User: Which surface of the DUF4352 domain-containing protein from Halorubrum does this 64-residue minibinder cover?

Target: MNRRQYLTTAGVGFVGVLAGCSGETDDGESGDGEESEGLEDYVQLQGHEFKPTQVGSGILLEVTVENVSENTLDLISIDANLYVDDERVDDGGLSIGDLPAGTTETDDMGLVDTTPDLYDEITNYDITISTRNEELTEFEQTYEYDEFNYPPDN

Starting binder: PVSEKTLLLFYDKLKFLLKTYRRVVRYYYRYPDNPYFFFKYKRKFIKYYYKLIEFYYKDILPNL

The two are predicted to dock like this:
């Protein structure tokens, strides 16, 4: 008996943001890939997690990405922005300059302005990933999240 | 002669290196009590700097 992968298991970050509109789980992805390439043909965001720093103020954002292309990607930038309503209250970023084809990397960025007084104030955040392919075409995608859950112990 | 593609790639690698440098500077000034990210991004900057230098000597200089 088959198991239904109701959602993509690892790529659920957008589902948490978009309220579960994943009704198109058939093999209908054929149309999207044929129109144009996108970032997710090269780099896939596998997961992310907010974590405490060991020392000092702020938190960190841990990001896991996979190079799903056939070539080493040298120019991966990952940036995040945290908001209270429409106002950015923090940002961070990291650079990945050597990610071999088919490999996964986990790395972190510092969110030094995200202090405990903001944990209940932050309304949303985003993660933007960019890279270039072997033809030097730039690809970029922003993942938006409508809920900041760090830490629920306040 | 150096191809246009190779020059554009060098320029993109330089922009990427400069972006990494800006992260180093940010964490040096903004996070003085926790040097973890400063040293992390400093290590990344040094790594990418040497990769850029290697690219120059391998792919640019021989074709000048």

Reply: Its two helices lie across the target's strands and neighboring loops, a surface rich in acidic side chains, with exposed backbone and patches of leucine and valine. All structures and binding effects here are computed from modelled interfaces, not measured.

User: What happens on mutating the binder's arginine 23 to aspartate and asparagine 34 to aspartate?

Reply: Predicted affinity falls sharply, so the start remains the running best. Originally, Arg23 forms a salt bridge with target Asp79, and Asn34 hydrogen-bonds to the backbone of target Val55. The variant cannot be placed reliably, leaving its contacts unknown. Repulsion from the acidic surface is plausible, though neither mutation can be blamed alone.

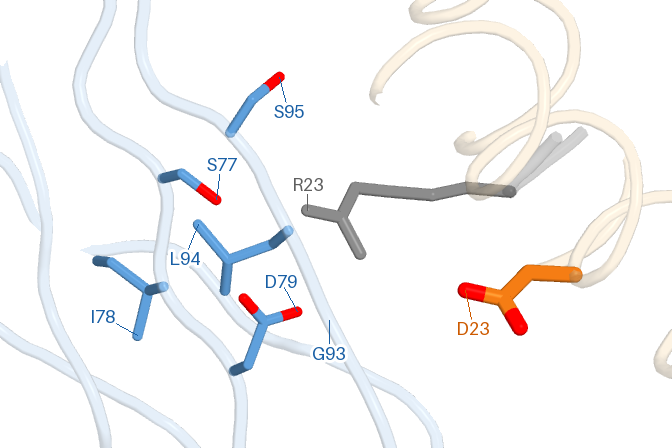
Arginine 23 to aspartate near target Asp79, Leu94 and Ser95, with the old side chain gray, the new one orange and target residues blue. Dashes in these pictures mark polar contacts in a single prediction; the description keeps to bonds found in a majority of the models.

User: And aspartate 12 to leucine?

Reply: This variant is predicted to bind far more tightly and becomes the running best. Asp12 makes a salt bridge with target Arg132; leucine gives that up but rests against both Arg132 and target Leu136. Binder Leu8 also gains contact with Leu136, and binder Tyr36 with target Asp108. A small hydrophobic cluster seems worth more here than the charge pair.

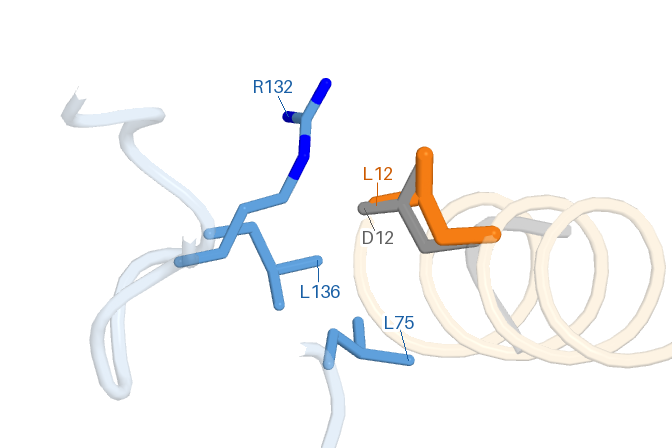
Aspartate 12 to leucine beside target Leu75, Arg132 and Leu136.

User: What about phenylalanine 37 to leucine?

Reply: Predicted affinity is about level, and Phe37 stays. The ring covers target Leu60, Asp108, Met109 and Gly110. Leucine retains Leu60 and Gly110, which may be the part of the patch that matters.

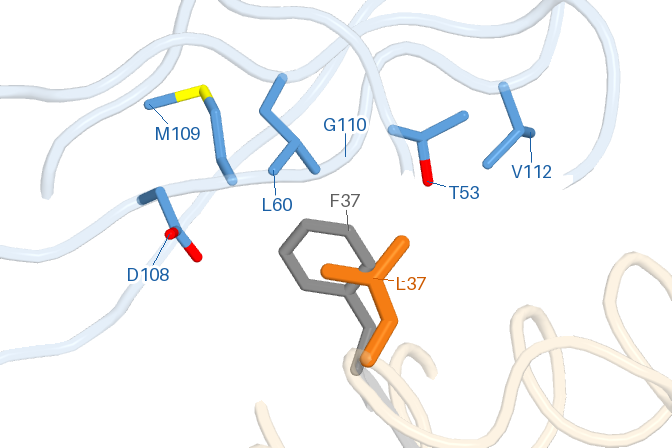
Phenylalanine 37 to leucine near target Leu60, Met109 and Gly110.

User: How do threonine 20 to tyrosine and tyrosine 27 to leucine fare?

Reply: They underperform badly in silico and are dropped. Position 20 trades a hydrogen bond with target Ser95's side chain for one with its backbone. Leu27 loses the tyrosine's hydrogen bond to target Gly110 and its packing against Gly110 and Val112. Either that loss or the added bulk at 20 could be responsible.

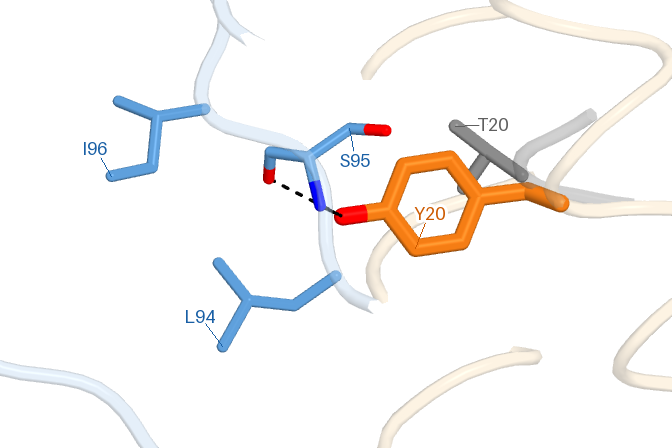
Threonine 20 to tyrosine beside target Leu94, Ser95 and Ile96.

User: And arginine 23 to lysine?

Reply: The two are comparable by the score, so arginine remains. Lysine still touches target Gly93 but loses the hydrogen bond there, the Leu94 contact and the Asp79 salt bridge. Binder Lys19 gains a hydrogen bond to target Ser77. Positive charge may count for more than the exact contacts.

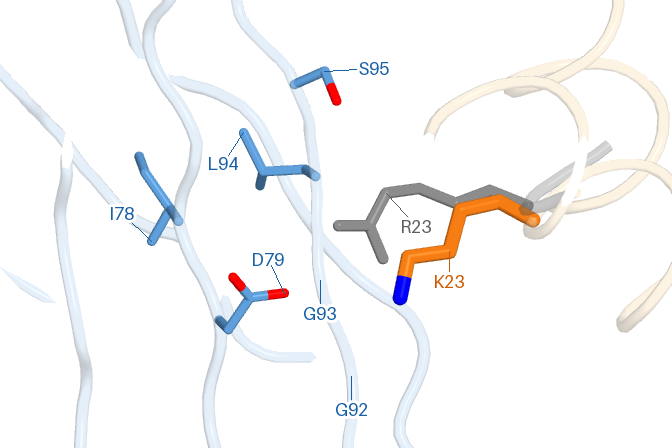
Arginine 23 to lysine near target Asp79, Gly93 and Leu94.

User: What follows from arginine 30 to tyrosine with asparagine 34 to methionine?

Reply: The pair is predicted to impair binding and is not kept. Tyr30 offers nothing steady in place of the salt bridge to target Asp113. Met34 exchanges the hydrogen bond to target Val55 for packing against Gly56, Ser57 and Val112, which apparently cannot repay the lost polar contacts.

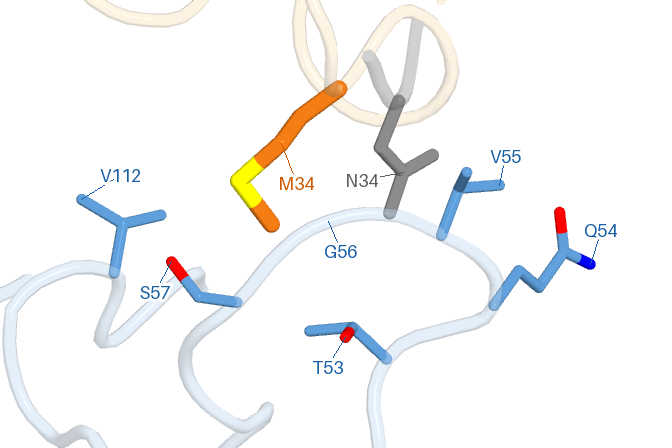
Asparagine 34 to methionine among target Val55, Gly56, Ser57 and Val112.

User: And leucine 12 to isoleucine with lysine 40 to arginine?

Reply: This variant is inferior by the score, so the running best stands. Ile12 keeps leucine's partners and adds target Leu75. Arg40 preserves the salt bridges to target Asp107 and Asp108 but loses the latter's backbone hydrogen bond and packing. Side-chain shape may matter at either position.

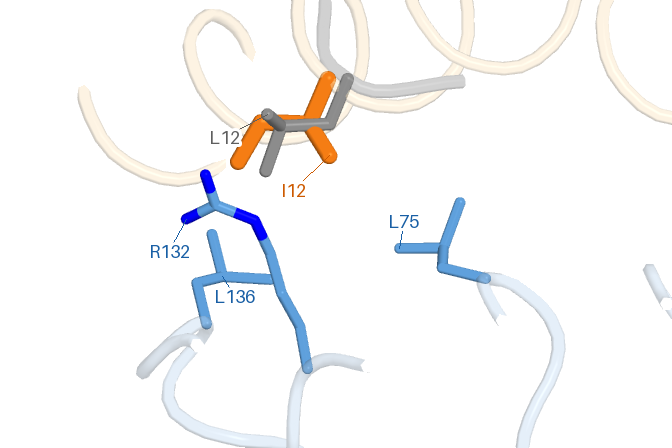
Leucine 12 to isoleucine beside target Leu75, Arg132 and Leu136.

User: What does leucine 8 to glutamate do?

Reply: It leaves predicted affinity essentially unchanged and is not adopted. Both side chains lie against target Leu136, suggesting that glutamate's carbon stem can stand in for leucine.

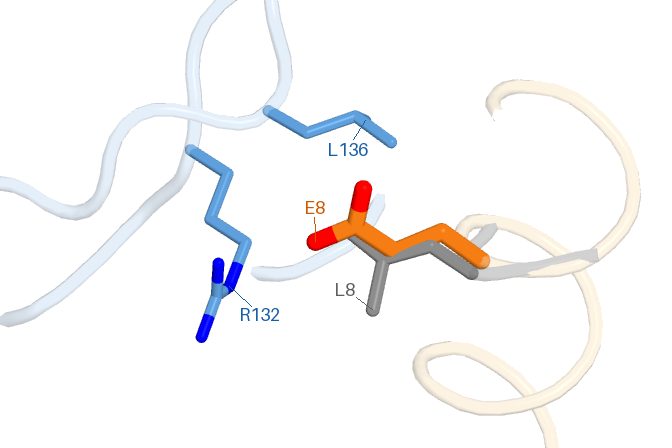
Leucine 8 to glutamate near target Arg132 and Leu136.

User: How about lysine 19 to histidine and tyrosine 31 to methionine?

Reply: The variant is predicted to bind much more weakly and is discarded. Lys19's salt bridge to target Asp79 disappears, and the shorter, mostly neutral histidine only grazes target Ser95. Met31 keeps contact with target Val112 but loses a hydrogen bond to the backbone of Ser57. Both losses could contribute.

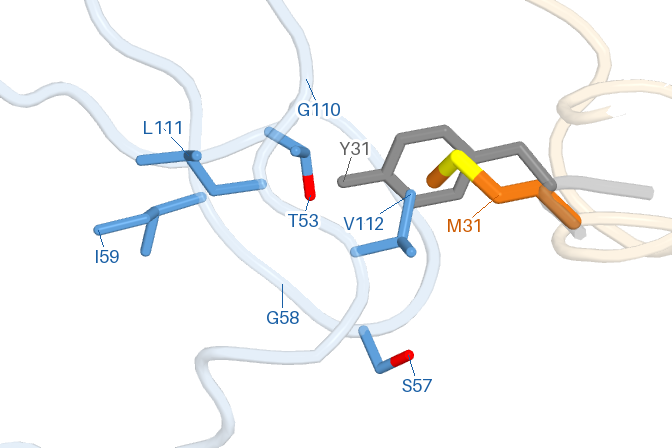
Tyrosine 31 to methionine near target Ser57 and Val112.

User: And arginine 23 to asparagine with tyrosine 41 to leucine?

Reply: Predicted affinity falls, and neither is retained. Asn23 loses the salt bridge to target Asp79 and scarcely reaches Gly93. Tyr41 hydrogen-bonds to target Gly93 and leans on Leu94, whereas Leu41 has no lasting partner. The shorter replacements seem to leave this region poorly engaged.

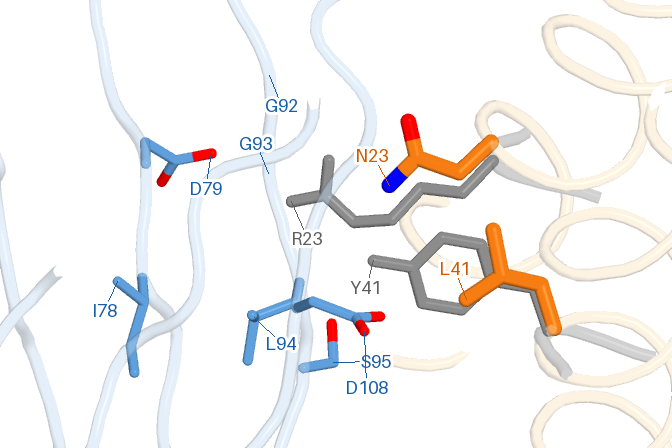
Arginine 23 to asparagine and tyrosine 41 to leucine near target Asp79, Gly93 and Leu94.

User: What about leucine 8 to lysine with tyrosine 41 to glutamine?

Reply: Together they outperform the running best in silico, and both carry forward. Lys8 keeps the packing against target Leu136 and adds a hydrogen bond to its backbone, while binder Leu12 and Lys15 gain contacts with target Glu138. Gln41 only brushes tyrosine's former partners, target Gly93 and Leu94. The gains cluster near position 8, but neither mutation is tested alone.

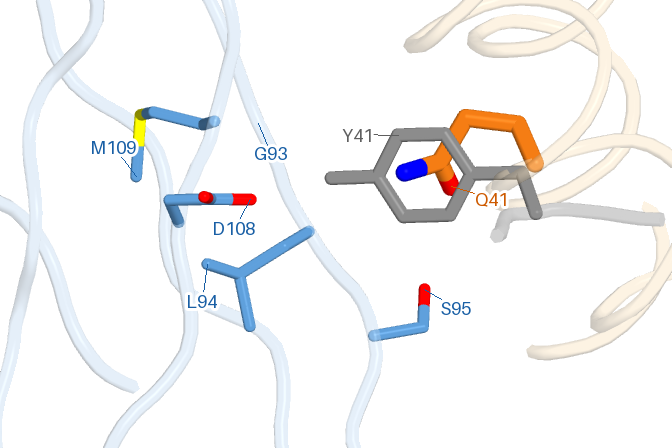
Tyrosine 41 to glutamine beside target Gly93 and Leu94.

User: And aspartate 33 to glutamate?

Reply: It roughly ties by the score, so Asp33 stays. Aspartate touches target Gly56 and hydrogen-bonds to Ser57; glutamate holds neither. These loop contacts therefore appear dispensable.

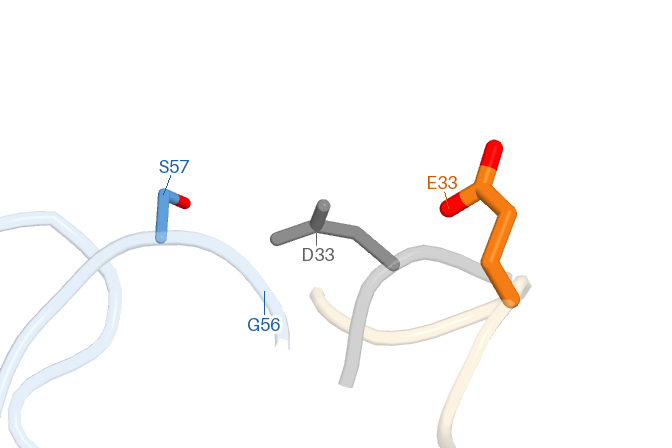
Aspartate 33 to glutamate near target Gly56 and Ser57.

User: How do lysine 8 to glutamate and lysine 19 to aspartate compare?

Reply: Predicted affinity falls steeply, and both lysines stay. Glu8 still touches target Leu136 but loses the backbone hydrogen bond. Asp19 loses target Ser77 and Asp79, putting negative charge near an acidic residue. Glutamate at 8 matches leucine in an earlier variant, which points toward position 19, though losing Lys8 may also cost something.

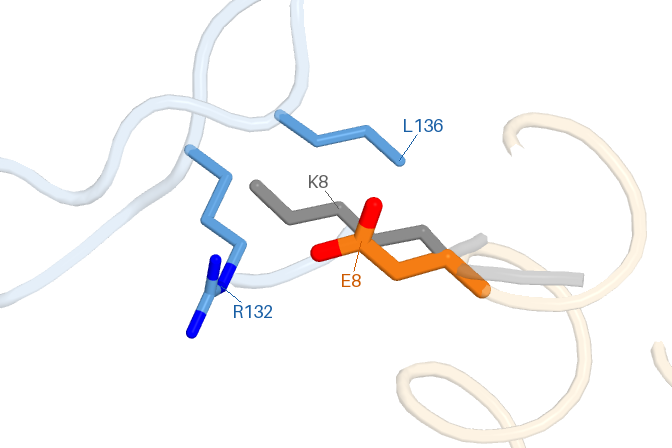
Lysine 8 to glutamate beside target Arg132 and Leu136.

User: What of phenylalanine 16 to leucine with aspartate 33 to asparagine?

Reply: This variant is far inferior by the score and is set aside. Phe16 spans target Leu75, Ile76, Ser95 and Gly97, while leucine reaches only Ser95. Asn33 loses the hydrogen bonds to target Ser57. Since glutamate at 33 sheds those harmlessly, the missing ring is the likelier cause.

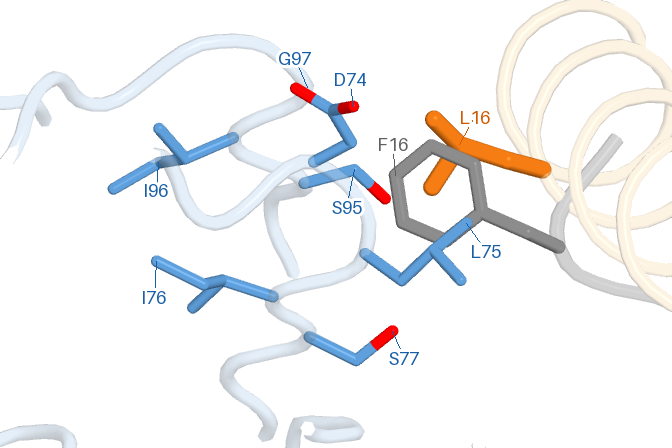
Phenylalanine 16 to leucine among target Leu75, Ile76, Ser95 and Gly97.

User: And aspartate 33 to glutamate with tyrosine 48 to phenylalanine?

Reply: Predicted binding hardly moves, and the running best holds. Glu33 again gives up the bonds to target Ser57. Phe48 loses tyrosine's backbone hydrogen bonds to target Ser95 and Gly97 but still covers both and adds Ile96, so the ring may be enough.

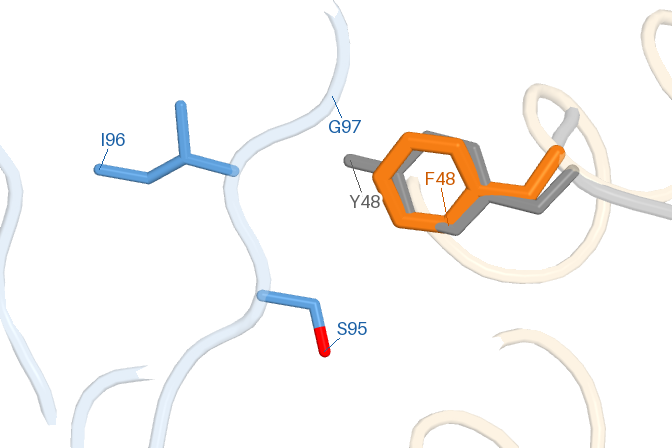
Tyrosine 48 to phenylalanine near target Ser95, Ile96 and Gly97.

User: What about lysine 5 to phenylalanine and phenylalanine 37 to tryptophan?

Reply: The variant performs about equally in silico and is not adopted. Phe5 keeps contact with target Leu136 but loses the backbone hydrogen bond to Glu134. Trp37 retains the old ring's partners and adds target Val112. The effects may be small, or they may cancel.

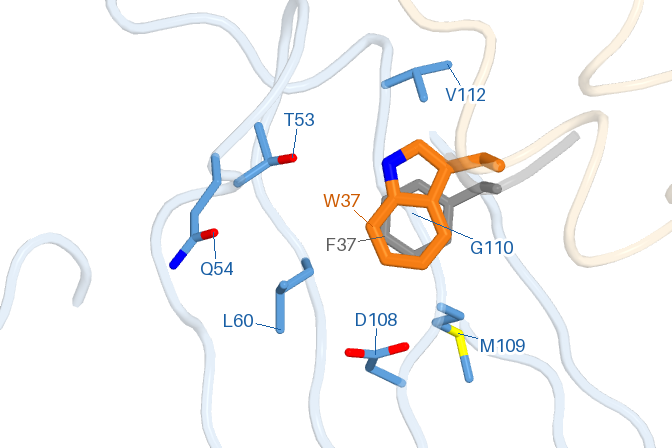
Phenylalanine 37 to tryptophan near target Leu60, Gly110 and Val112.

User: Which design is best overall?

Reply: The one combining aspartate 12 to leucine, leucine 8 to lysine and tyrosine 41 to glutamine. It is predicted to bind far more tightly than the start, with a confidently modelled interface.

Final binder: PVSEKTLKLFYLKLKFLLKTYRRVVRYYYRYPDNPYFFFKQKRKFIKYYYKLIEFYYKDILPNL

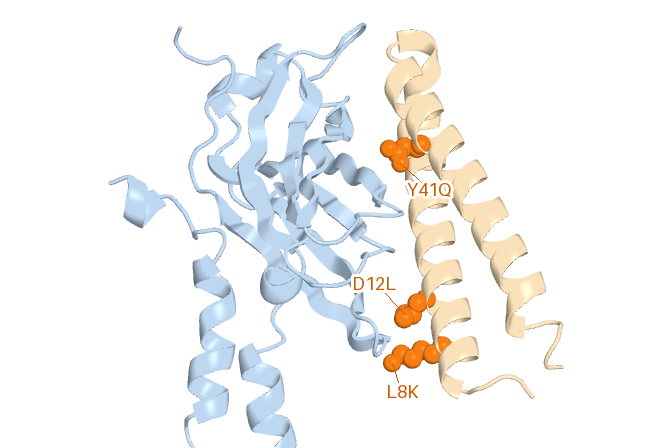
The final complex, with the target pale blue, the binder pale orange and side chains that differ from the start as orange spheres.

User: What does this target want from a binder?

Reply: The predictions most clearly favor leucine at binder position 12, against target Arg132 and Leu136. Paired mutations also suggest keeping an aromatic ring at 16, positive side chains at 19 and 23 near target Asp79, and tyrosine at 27 over target Gly110 and Val112. Binder Lys8 and Gln41 are favored together, and more tentatively Arg30 and Lys40, which face target aspartates.

Binder position 37 accepts hydrophobic side chains of different sizes, 33 tolerates glutamate, and 48 can spare its hydroxyl. The predictions argue against placing acidic residues opposite target Asp79, or shrinking the rings at binder positions 16 and 27.